Client: Which surface does this minibinder cover? The target is the small subunit of a bacterial aromatic oxygenase.

Target: MELQYHVEQLLTRYVQCIDDDRLEAWPDLFVDDCSYRIIPRENADRGMSIGIMDCDSRGMLHDRVVSLRNANVYPEHFYRHLVSSVHIAGIDNGEISVQSNYAVLQTRNDGTTKLYSAGRYMDRIVAVGDALRFKEKLVILDTYRIDTLLARPL

Starting binder: SEPLRFILGTAKIVLQQHFDIERAFRDKIARLQKQGRLAEAQKAQDDFNTVLKDNQKIIRKYQRIIARIEAALQ

This is the structural model for those sequences.
Amino acid sequence: MELQYHVEQLLTRYVQCIDDDRLEAWPDLFVDDCSYRIIPRENADRGMSIGIMDCDSRGMLHDRVVSLRNANVYPEHFYRHLVSSVHIAGIDNGEISVQSNYAVLQTRNDGTTKLYSAGRYMDRIVAVGDALRFKEKLVILDTYRIDTLLARPL
Amino acid sequence: SEPLRFILGTAKIVLQQHFDIERAFRDKIARLQKQGRLAEAQKAQDDFNTVLKDNQKIIRKYQRIIARIEAALQ
């Protein structure tokens, strides 16, 4: 299915720009009036919208990158996103609803690798010309640990 | 109310993290100035000015959320 391929390519670009430390390109994967939210699973299960990250525009995503570059406390490790089970749940009013699973591994300078985060993406994706962009990315965080906002995007 | 207490905890963490962002900027600028690295200090100040308005908006939002939840838990 051609749409499935393009959705998976958007998710691939998303994780690669983060994992390859091209964070200045990360906001460009979103439309101007977008949403990026990270909500603990317990809050999402209760229908509660308060999360550990709440950006409501591409400008705020850019501000997130600026803040990370100035206050980065994790300079000597890298992340590796694993994304799977990419499911197009529907299309409504030109918006593509996509669900997927993610895991982020973190490798430190001593060569140790640990599971940093796991959860689910609940995405709304739109076409802008020939490209797909995120209108909404909702990260539902399965781990009960709450990490600092100074960490890289999930 | 268990759901409200969990949301309160989440909101307090977000608030503290945004205070930490401002502190990190201020500490970085002060360190660069003390080291005589004035061009880098100015760049950090410009970056801080860029993000400050949105950071303060988030702080005020979460302060209001916390106040509402704490009142509801009375």

Consultant: Its two helices lie across a strand and the neighboring helices and loops, where hydrophobic side chains mix with polar and charged ones. All structures and binding outcomes here are computed, and none has been measured.

Client: What does H18Q+D47P do?

Consultant: Predicted binding is reduced, so the start remains the baseline. Binder Q18 gains a hydrogen bond to target R64, but position 47, in the second helix, loses its bond to target N70 and most of its packing there and on V66. Contacts with target E42, L149 and L150 also go. Proline may strain the helix, though neither mutation is isolated.

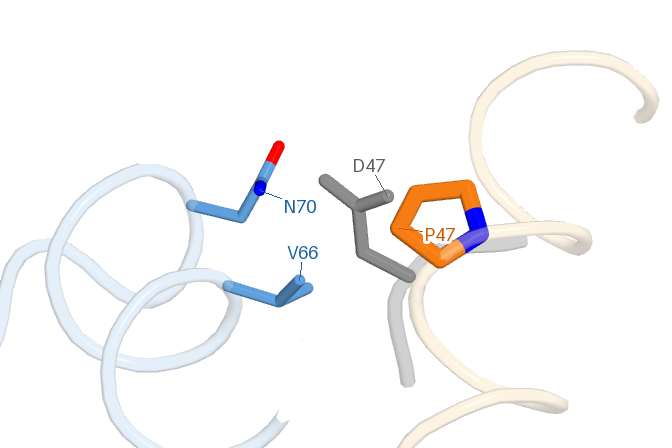
D47P beside target V66 and N70, with the old side chain gray, the new one orange and target residues blue. In every panel, a dashed line is a polar contact in that particular model; only those that persist from model to model count as bonds in the text.

Client: And the binder mutation D54N?

Consultant: It is predicted to boost binding and becomes the baseline. The aspartate sits near target D63, another negative charge. Asparagine hydrogen-bonds to D63 while still resting on target M60, probably replacing repulsion with attraction at almost the same size.

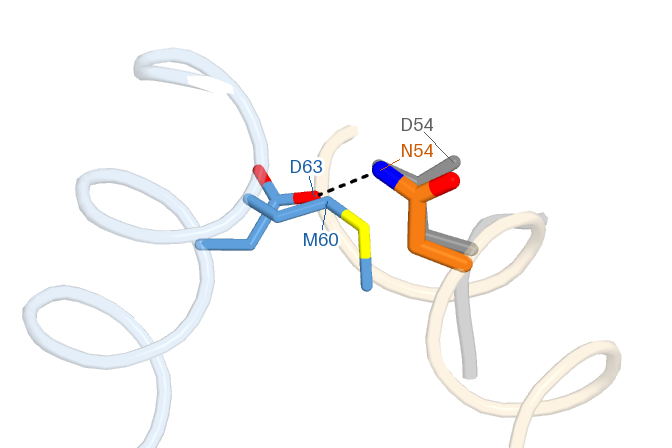
D54N with target M60 and D63.

Client: How does F25M+A44S fare?

Consultant: It ranks far lower. Binder F25, in the first helix, lies against target S67 and N70, whereas methionine keeps only N70. Binder position 44 just grazes N70 either way, so losing the ring is the likelier cause.

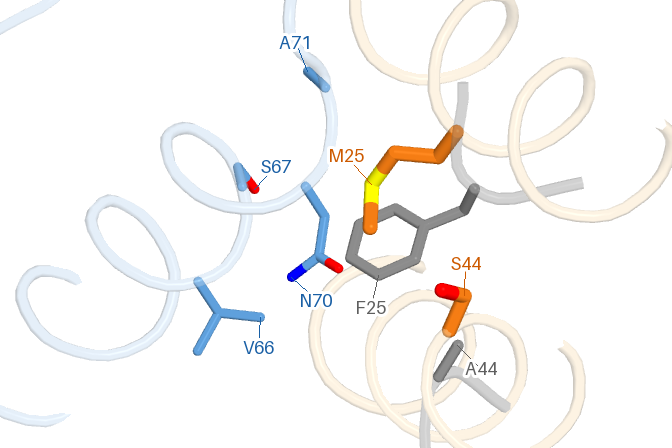
F25M+A44S with target V66, S67, N70 and A71.

Client: What about I13V+N54Y?

Consultant: Predicted binding is greatly reduced, and the candidate cannot be reliably placed on the target. In the baseline, binder I13 only brushes target L149, while N54 engages target M60 and D63. Tyrosine may be too bulky there, but valine could also contribute.

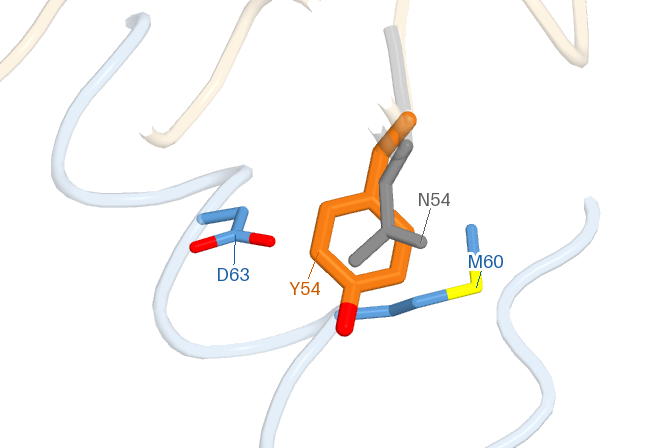
N54Y with target M60 and D63.

Client: And P3V+A24S?

Consultant: This candidate ranks much lower. At the binder's tip, proline skims target R46, and valine skims both that and E42. Binder position 24 meets target A71 as either alanine or serine. These small differences do not explain the drop.

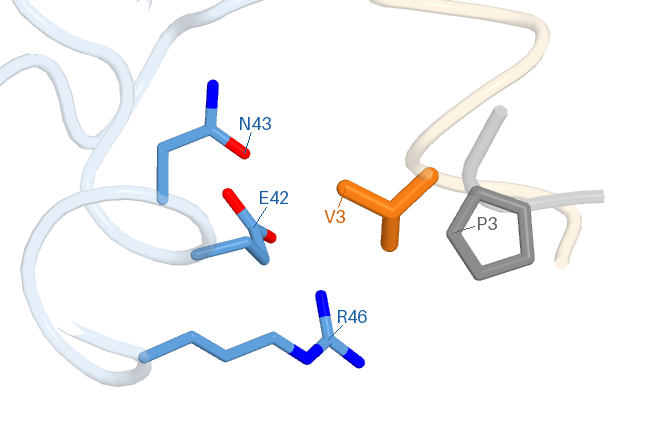
P3V with target E42, N43 and R46.

Client: What happens with V14I+F25I?

Consultant: It is predicted to diminish binding sharply, leaving no trustworthy pose. Binder V14 ordinarily sits against target I52, and F25 against target S67 and N70. Crowding at 14, loss of the flat ring at 25, or both could be responsible.

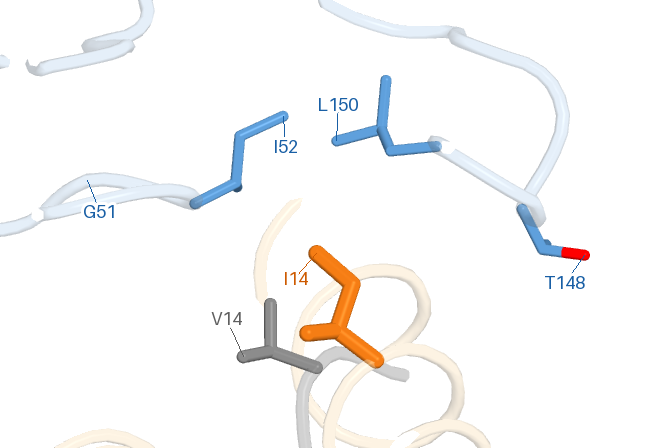
V14I with target G51, I52, T148 and L150.

Client: How about N54K alone?

Consultant: It ranks far below the baseline. Lysine keeps the contact with target M60 and turns the hydrogen bond to D63 into a salt bridge, but binder K57 loses its bridge to target D56. Complementary charge seems insufficient here; a short, neutral side chain may simply fit better.

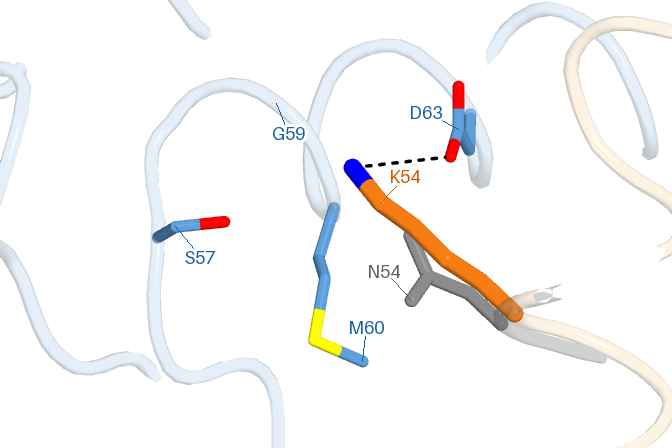
N54K with target S57, G59, M60 and D63.

Client: And N54W+Y62I?

Consultant: Predicted binding falls steeply, with no dependable placement. The mutations remove two hydrogen-bonding side chains from the binder's second helix: N54, which reaches target D63, and Y62, which reaches the backbone of target G51. Either loss, or tryptophan's bulk, might matter.

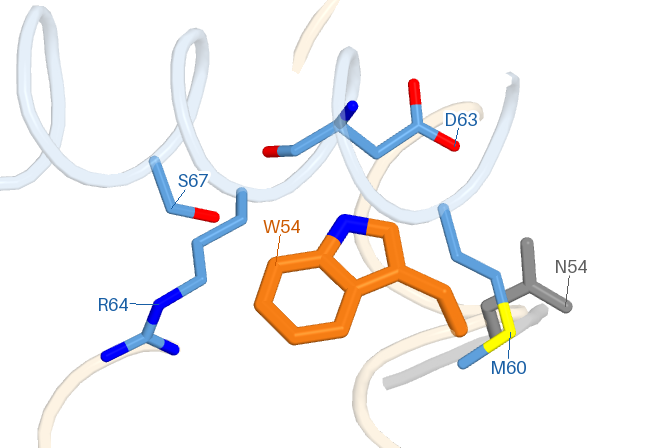
N54W with target M60, D63, R64 and S67.

Client: What does V51F do?

Consultant: It is predicted to diminish binding greatly. Binder V51 nestles against D63 and V66 on a target helix. With phenylalanine the pose becomes uncertain, suggesting that this spot has no room for a ring.

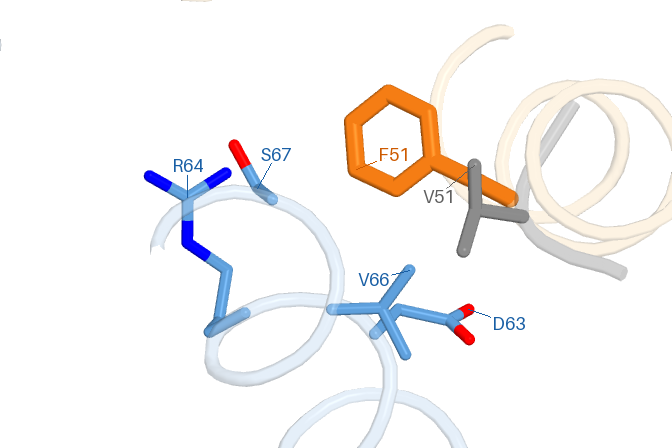
V51F with target D63, R64, V66 and S67.

Client: And I58Q?

Consultant: Predicted binding is essentially unchanged, so the baseline keeps I58. Glutamine leans on target M60 as isoleucine does, and adds a hydrogen bond to the backbone of target D54. That bond may only repay the cost of taking the amide out of water.

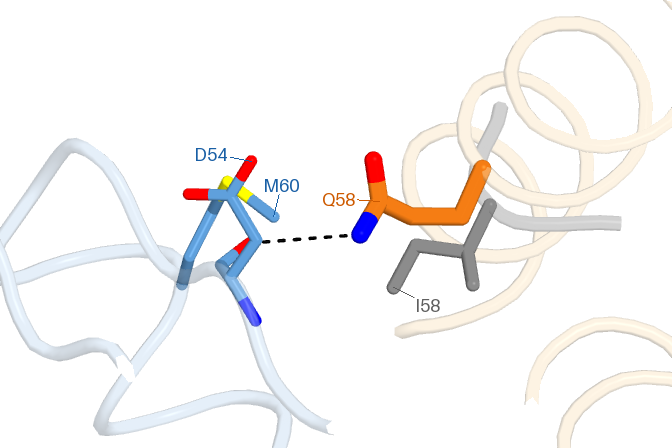
I58Q with target D54 and M60.

Client: Where does F6W+V51N rank?

Consultant: Far lower, and its placement is unreliable. Binder F6 has no consistent contact in this baseline, while V51 fits against target D63 and V66. A polar asparagine may spoil that fit, although the larger ring at 6 cannot be excluded.

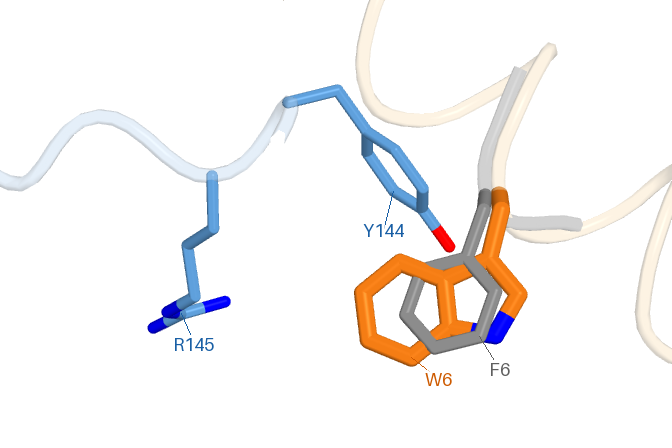
F6W, laid onto the baseline's pose, with target Y144 and R145.

Client: What about I7A+V14G?

Consultant: Predicted binding is greatly improved, and both mutations join D54N in the baseline. Binder I7 touches target N43, M48 and I50, whereas alanine keeps only M48; glycine at 14 gives up most contact with target I52. However, binder T10 now meets target P40 and hydrogen-bonds to N43, and binder I13 settles on I52. Smaller side chains plausibly let the first helix seat differently, though neither mutation can take the credit alone.

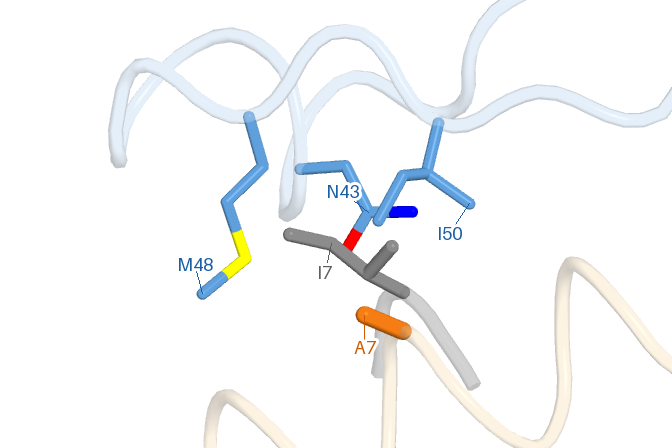
I7A, with the old binder laid onto the new pose, beside target N43, M48 and I50.

Client: And K61L?

Consultant: It ranks about level and is not kept. Binder K61 forms a salt bridge with target D54, which leucine hardly reaches. The bridge apparently contributes little overall.

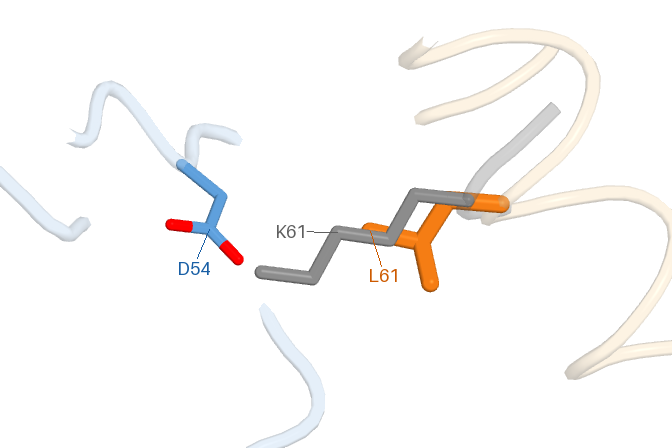
K61L with target D54.

Client: How does K53P+I58S do?

Consultant: It ranks higher and becomes the baseline. Binder position 53 has no stable target contact before or after, and serine at 58 retains only a glancing touch of isoleucine's contact with target M60. The contacts do not explain the gain, and proline within a helix is usually costly.

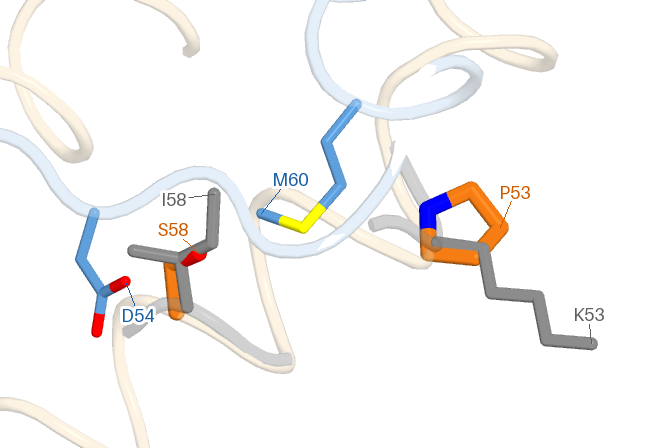
K53P+I58S with target D54 and M60.

Client: What does P3A change?

Consultant: Predicted binding stays about the same, and the baseline retains proline. Both residues rest against target R46, so that contact does not appear to need the ring.

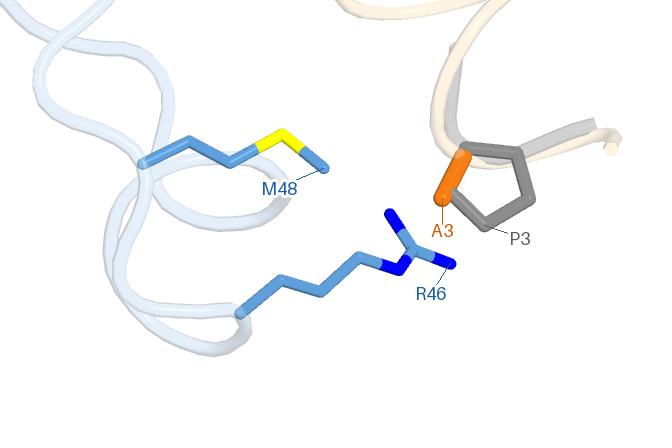
P3A with target R46 and M48.

Client: And K57R+Y62F?

Consultant: The ranking is practically unchanged, so neither is carried forward. Without its hydroxyl, binder position 62 loses hydrogen bonds to the backbone of target G51 and M53. Meanwhile, binder R57 forms a salt bridge with target D56, which lysine only brushes here, and binder A7 picks up target I50. Gains and losses may cancel.

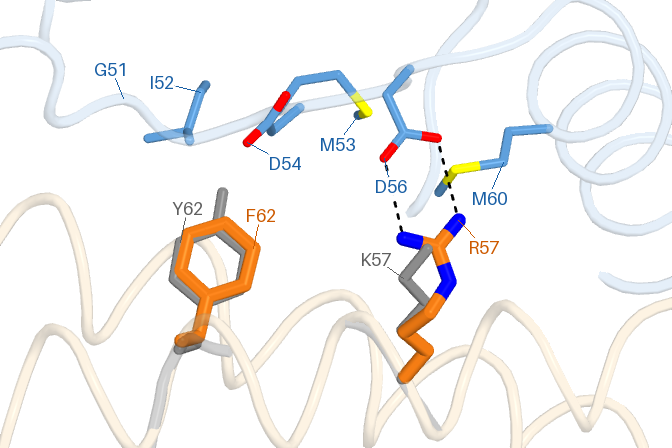
K57R+Y62F with target G51, I52, M53 and D56.

Client: Which candidate is best overall?

Consultant: The one carrying I7A+V14G+K53P+D54N+I58S. It ranks far higher than the start, with a confidently predicted interface.

Its sequence: SEPLRFALGTAKIGLQQHFDIERAFRDKIARLQKQGRLAEAQKAQDDFNTVLPNNQKSIRKYQRIIARIEAALQ

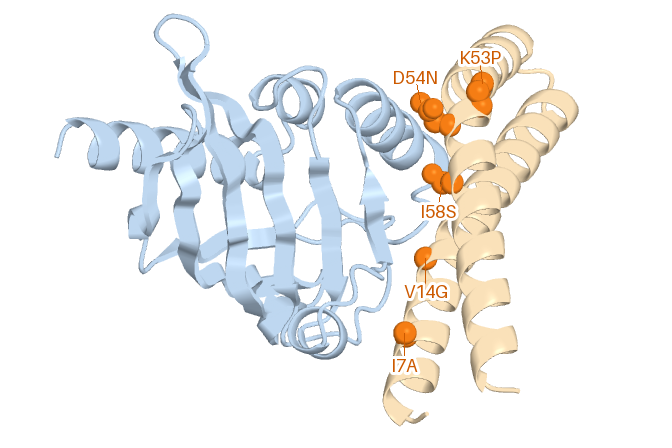
The whole final complex, with the target pale blue, the binder pale orange and side chains that differ from the start as orange spheres.

Client: So what does this target want from a binder?

Consultant: On the binder's first helix, the predictions favor small residues at 7 and 14 together, with T10 bonding to target N43 and I13 covering target I52. Binder F6 lies among target P40, E42, N43 and Y144. The ring of binder F25, on target S67 and N70, looks worth keeping, though its replacements come only in pairs of mutations.

On the second helix, they favor a compact valine at 51 against target D63 and V66, and a neutral asparagine at 54 bonding to D63. Binder D47, along with K28, hydrogen-bonds to target N70, while binder Y62 bonds to the backbone of target G51 and M53. Binder positions 58 and 61 are more forgiving, and 3 accepts alanine.

The predictions argue against a bulky ring at 51 and against aspartate, lysine and probably large aromatics at 54. Overall, they appear to reward close fit more than an extra hydrogen bond or salt bridge.